Tuning a helical minibinder against a DUF86 protein

A binder for this site on a DUF86 domain-containing protein from Actinomycetes has to cover a largely helical surface where greasy side chains mingle with charged ones. Shielding the greasy groups from water is favorable, but any polar group buried along with them needs a new partner.

All structures and binding outcomes here are computed predictions, and experiments might disagree.

The target sequence: MSRTPHELLGEAIAHLDALHRHLERGTIDDETVADAVSLRLASMIETLQRGATELTTDLFGDEWSVIWAMRNRIAHGYAWIDIATVRATVSEDLPAVEATLRALLEKTASDES

The starting binder, 63 residues in two helices: MSEEAKKAIRAAVRKRAKKLEERIEEYKKEHPGAPKEQVEAQAALLGLMQLIGVIASIILKNA

Co-folded model of the target and the binder:
Amino acid sequence: MSRTPHELLGEAIAHLDALHRHLERGTIDDETVADAVSLRLASMIETLQRGATELTTDLFGDEWSVIWAMRNRIAHGYAWIDIATVRATVSEDLPAVEATLRALLEKTASDES
Amino acid sequence: MSEEAKKAIRAAVRKRAKKLEERIEEYKKEHPGAPKEQVEAQAALLGLMQLIGVIASIILKNA
């Protein structure tokens, strides 16, 4: 069963909510916390990519293979992503991504009423 | 979605793919001896995070 865009966004954002709860309990420099954060980042990405597969030809055309190749590289190597990379991702890239995803979630909920 | 927005998304994907390959080469220089899978996974995580942000922004702008 396919999910709507806002359902997929909600699921992806739930992973980010869990990520923030992990950071409230501990520091990213703790291996256990870093592992939990990494899992939630990967889960968010997989949720968005799984949903995008249903729209791939319409949105991405021939460029879908590029996105798939990026995802495959993560899947093959995620066990080796070090704490420094996770920390940089959370501090440098995640804030803008999260803000944009939350704005899109609100927009898609509004469009469905 | 408009054809202009779809073209913008596809262009962003191509640009980020090119930047991914550049980032992999930079990472190899910064971390000689790092396993190939580690280098590629770490570059791909950064690249895909940035790409998600760009795509979501284009969709939001054109929604």

Each round makes one mutation in the incumbent, the best binder so far, and compares the two.

Round 1 changes L to Q at position 51, which I'd call a loser for predicted binding. This second-helix leucine only grazes target I67 and M70, yet with glutamine the binder cannot be placed reliably. A polar amide may be unwelcome beside those greasy residues. Leucine stays.

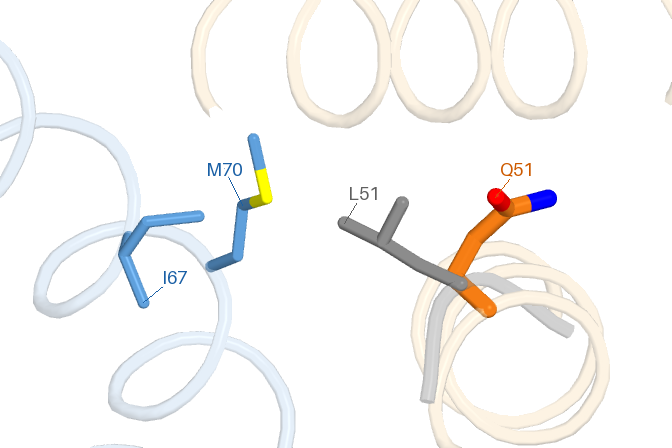
L to Q at position 51, with the old side chain gray, the new one orange, and target I67 and M70 blue. Here and below, any dashes link polar atoms that lie close in one sampled model; the text goes by what most predictions agree on, which may be fewer bonds.

With I to T at position 24, the modelled complex stays about as strong as before. The first-helix isoleucine just brushes target R73, and threonine makes no lasting contact. Binder E40 loses its salt bridge to R73 while binder A44 gains packing there, so the shifts may offset each other. The incumbent stands.

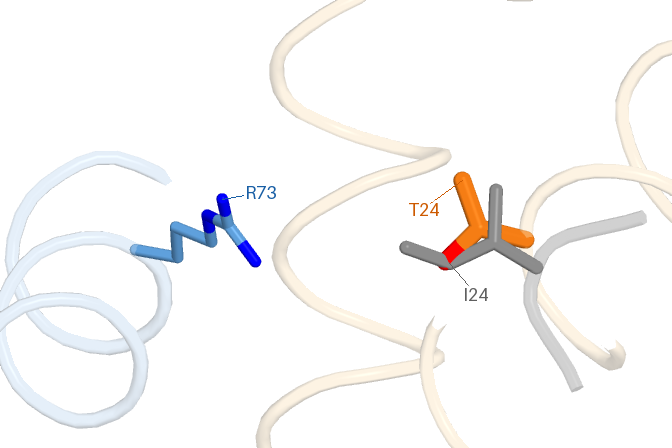
I to T at position 24, with target R73.

Modeling suggests that, upon R to K at position 10, the binder loses affinity. From the first helix, arginine hydrogen-bonds to the backbone of target D58 and L59 and rests against F60 and E63. Lysine yields no trustworthy bound arrangement, suggesting that positive charge alone is not enough here. Arginine remains.

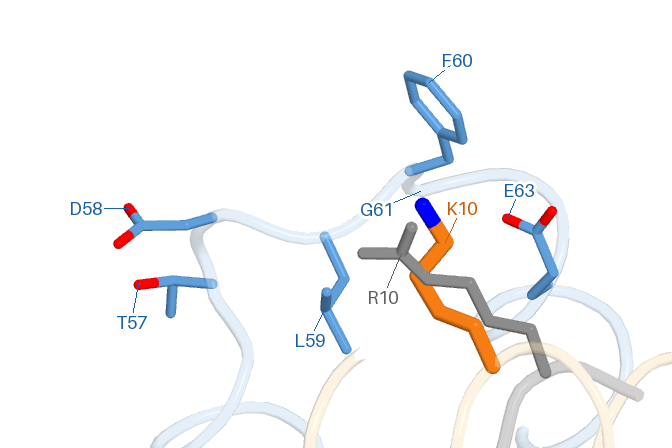
R to K at position 10, with target D58, L59, F60 and E63.

Let's talk about R to K at position 14. It leaves predicted binding about the same. Lysine still lies against target E63 but gives up arginine's salt bridge to it, so this first-helix charge pair appears dispensable. The mutation is not kept.

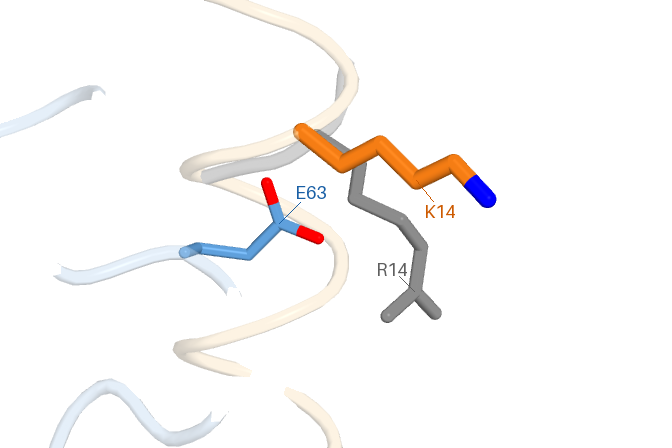
R to K at position 14, with target E63.

The computed verdict on G to V at position 53 is worse binding. Glycine, in the second helix, sits just within reach of target V97 and T100, and valine leaves the binder's placement uncertain. Its branched side chain probably needs room that these closely approaching helices lack. Glycine stays.

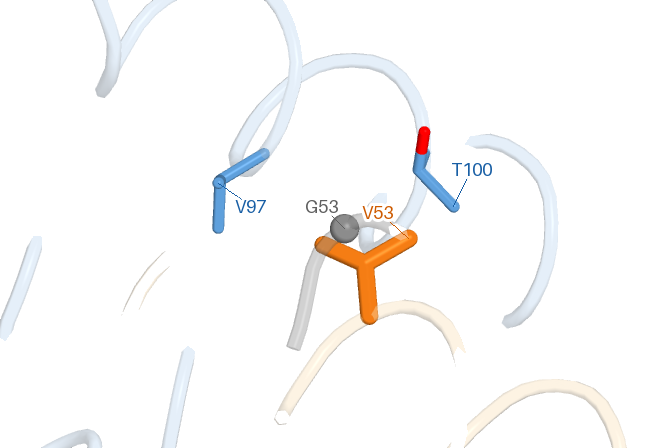
G to V at position 53, with target V97 and T100.

My reading of the prediction is that A to Y at position 44 weakens binding. Alanine tucks its methyl group from the second helix against target M70 and I74. With tyrosine no dependable complex emerges, plausibly because the ring is too large for that space. The starting design remains the incumbent.

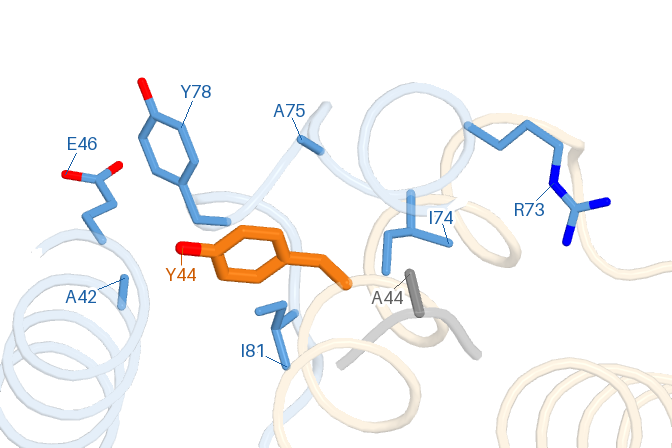
A to Y at position 44, with target R73, I74, Y78 and I81.

Round 7 changes Q to N at position 42, which I'd call a big winner for predicted binding. Both second-helix amides touch target I81 and T85 and hydrogen-bond to T85 and the D82 backbone. Asparagine adds a bond to the target W80 backbone, which binder Q38 relinquishes. Being one carbon shorter, it may fit this loop more neatly and lose less freedom on binding. This variant becomes the incumbent.

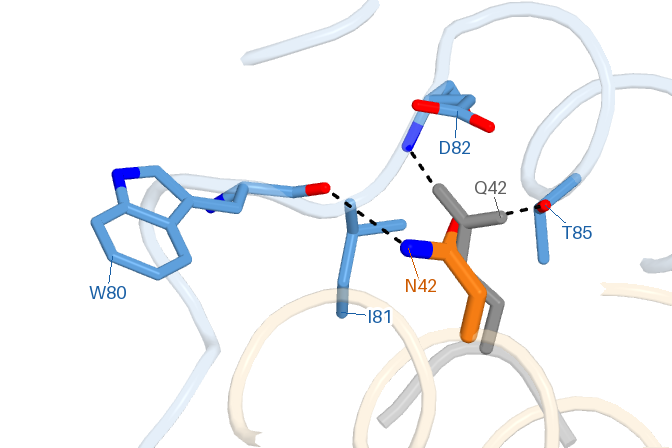
Q to N at position 42, with target W80, I81, D82 and T85.

Owing to E to D at position 40, the modelled complex weakens sharply. Glutamate, in the second helix, both leans on target R73 and forms a salt bridge with it. Aspartate keeps the contact but loses the bridge, presumably because its shorter side chain cannot position the same charge as well. Glutamate is retained.

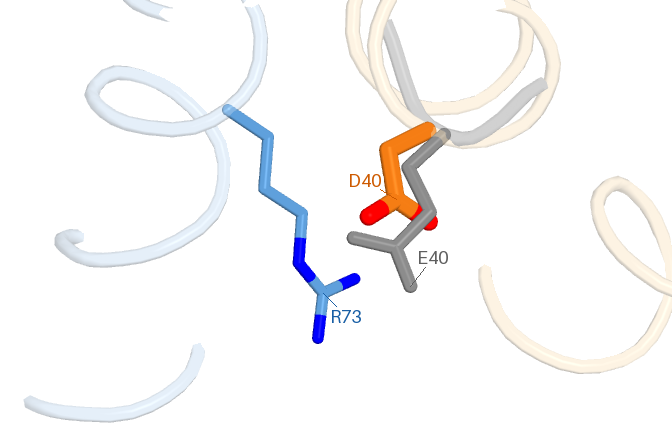
E to D at position 40, with target R73.

Modeling suggests that, upon L to R at position 46, the binder gains affinity. The second-helix leucine meets target T85. Arginine stretches along T85, A88 and T89 and forms salt bridges with target E92 and D93. Its long stem seems to preserve the packing while its charged tip complements the acidic patch. The mutation joins N42 in the incumbent.

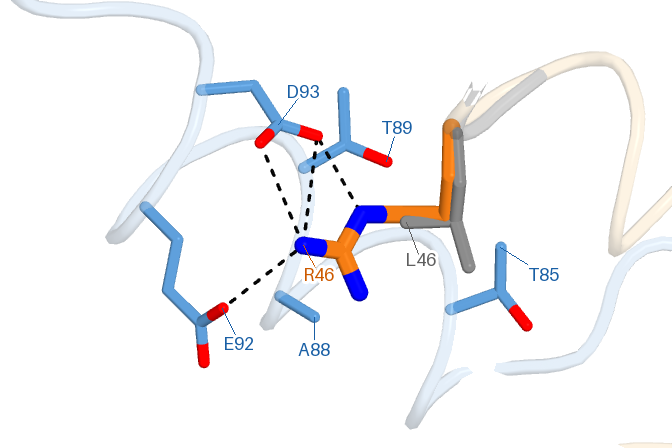
L to R at position 46, with target T85, A88, T89, E92 and D93.

Consider A to T at position 41. It hurts predicted binding. Alanine nestles from the second helix against target G77 and I81, and threonine keeps both contacts while adding a hydrogen bond to the target R73 backbone. That bond apparently fails to repay the cost of fitting a branched, polar group into a close space. Alanine stays.

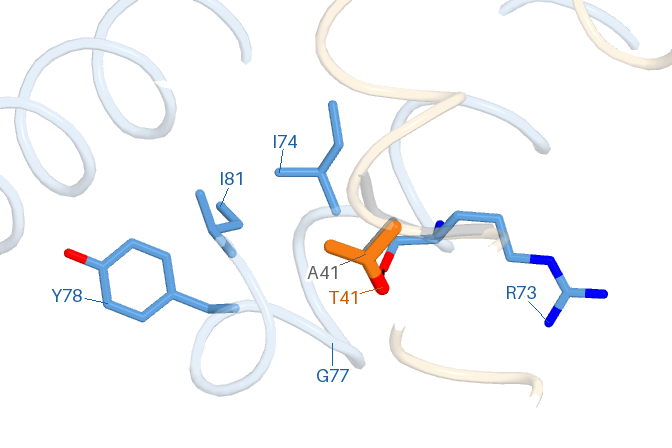
A to T at position 41, with target R73, G77 and I81.

The computed verdict on A to E at position 17 is steady binding. The first-helix alanine makes only glancing contact with target V66 and M70. Glutamate settles against V66 but brings its negative charge near target E63, so better packing and repulsion may cancel. The incumbent is unchanged.

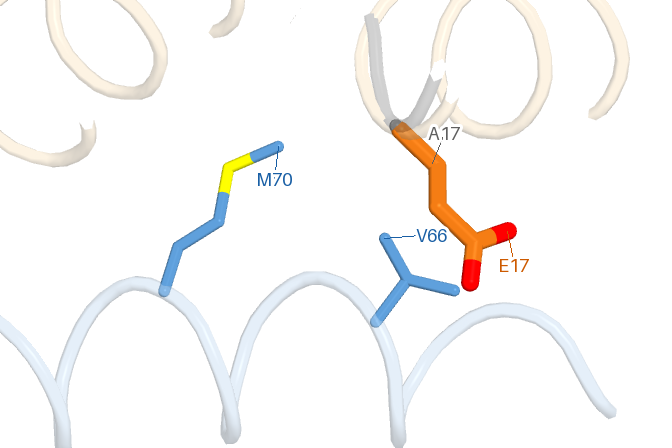
A to E at position 17, with target V66 and M70.

My expectation is that H to K at position 31 leaves binding essentially unchanged. Histidine, in the loop between the binder's helices, scarcely reaches target D82, whereas lysine forms a salt bridge with it. A flexible charge pair competing with water often earns little, which may apply here. Histidine stays.

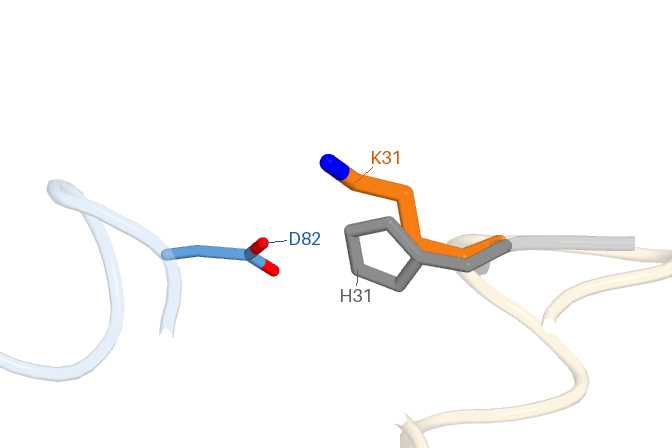
H to K at position 31, with target D82.

Round 13 changes R to H at position 10, which I'd call neutral for predicted binding. Histidine keeps the packing against target F60 and E63, while the backbone hydrogen bonds shift from target D58 and L59 to L59 and F60. Since lysine fares worse, a flat hydrogen-bonding group seems to matter more than charge. The incumbent keeps arginine.

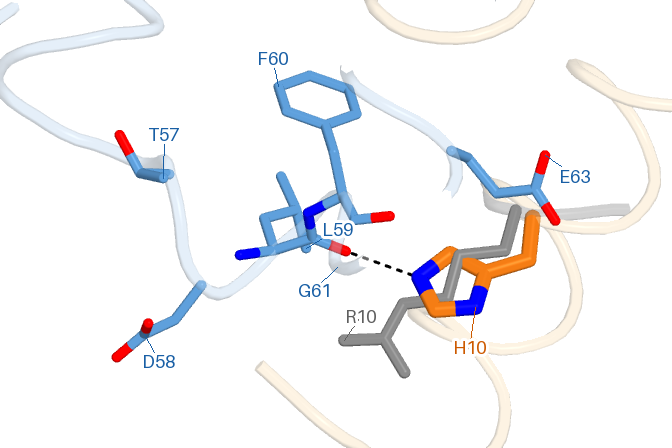
R to H at position 10, with target D58, L59, F60 and E63.

Owing to G to T at position 47, the modelled complex strengthens. Glycine hardly meets target M70, while threonine packs against it, and binder Y27 also gains packing against target D82. Threonine probably fills a gap, and replacing a flexible glycine may steady the second helix. The mutation is carried forward.

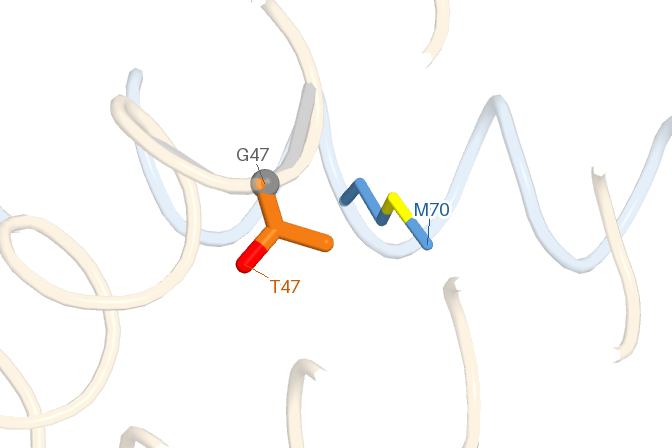
G to T at position 47, with target M70.

Modeling suggests that, upon N to W at position 42, the binder loses affinity. Tryptophan lies across target I81, D82 and T85 and keeps the bond to the W80 backbone, but forfeits asparagine's hydrogen bonds to D82 and T85. Binder Y27 also loses its hold on D82. Bulk looks like a poor substitute for this polar network, and asparagine stays.

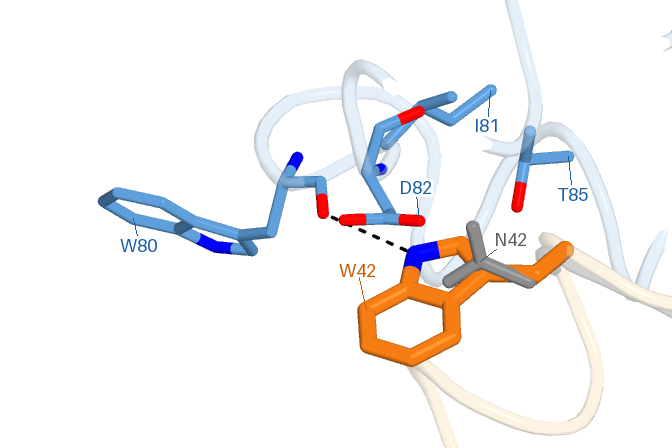
N to W at position 42, with target W80, I81, D82 and T85.

Let's turn to A to F at position 41. It hurts predicted binding badly. Phenylalanine adds target I74 and Y78 to alanine's contacts with G77 and I81, but binder N42 no longer rests on I81, nor binder A44 on I74. As with threonine, extra bulk seems costly, here perhaps by wedging its neighbors away. Alanine remains.

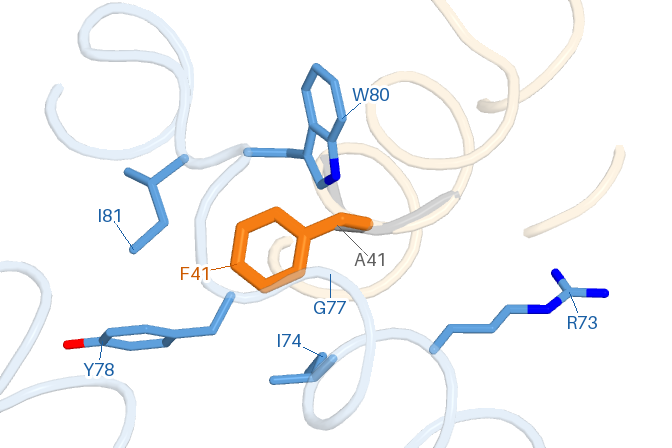
A to F at position 41, with target I74, G77, Y78 and I81.

The best design overall carries Q to N at position 42, L to R at position 46 and G to T at position 47. It is predicted to bind far better than the start, with a confidently modelled interface.

Its sequence: MSEEAKKAIRAAVRKRAKKLEERIEEYKKEHPGAPKEQVEANAALRTLMQLIGVIASIILKNA

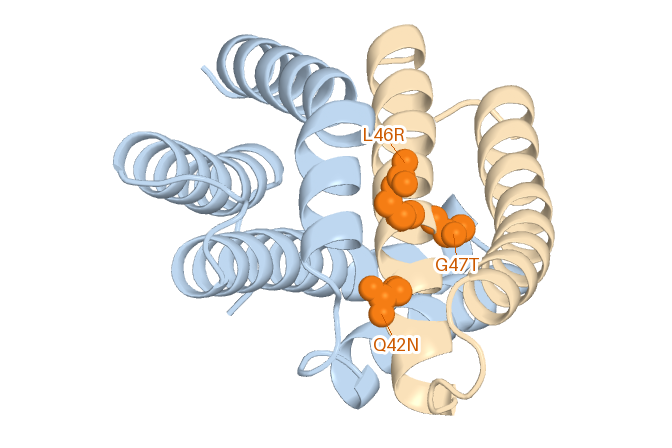
The whole final complex, with the target pale blue, the binder pale orange, and side chains that differ from the start as orange spheres.

The predictions favor a greasy center on the binder's second helix, where L45, L48, M49 and I52 meet target residues including I45, L48, I74 and V97, although no round tests those four positions. Around it, they favor polar side chains of well-matched length: asparagine at 42 for the target's W80 to T85 stretch, glutamate at 40 for target R73, and arginine at 46 for target E92 and D93. On the first helix, arginine or histidine at 10 suits the target backbone around L59.

The models also prefer threonine at binder position 47 and leucine at 51, both beside target M70, while 41, 44 and 53 do best staying small. They argue against bulk at those three positions or at 42, a shorter acid at 40, a polar amide at 51 and lysine at 10. A salt bridge at 14 or 31 makes little predicted difference, so each new contact has to be judged by how well it fits its surroundings.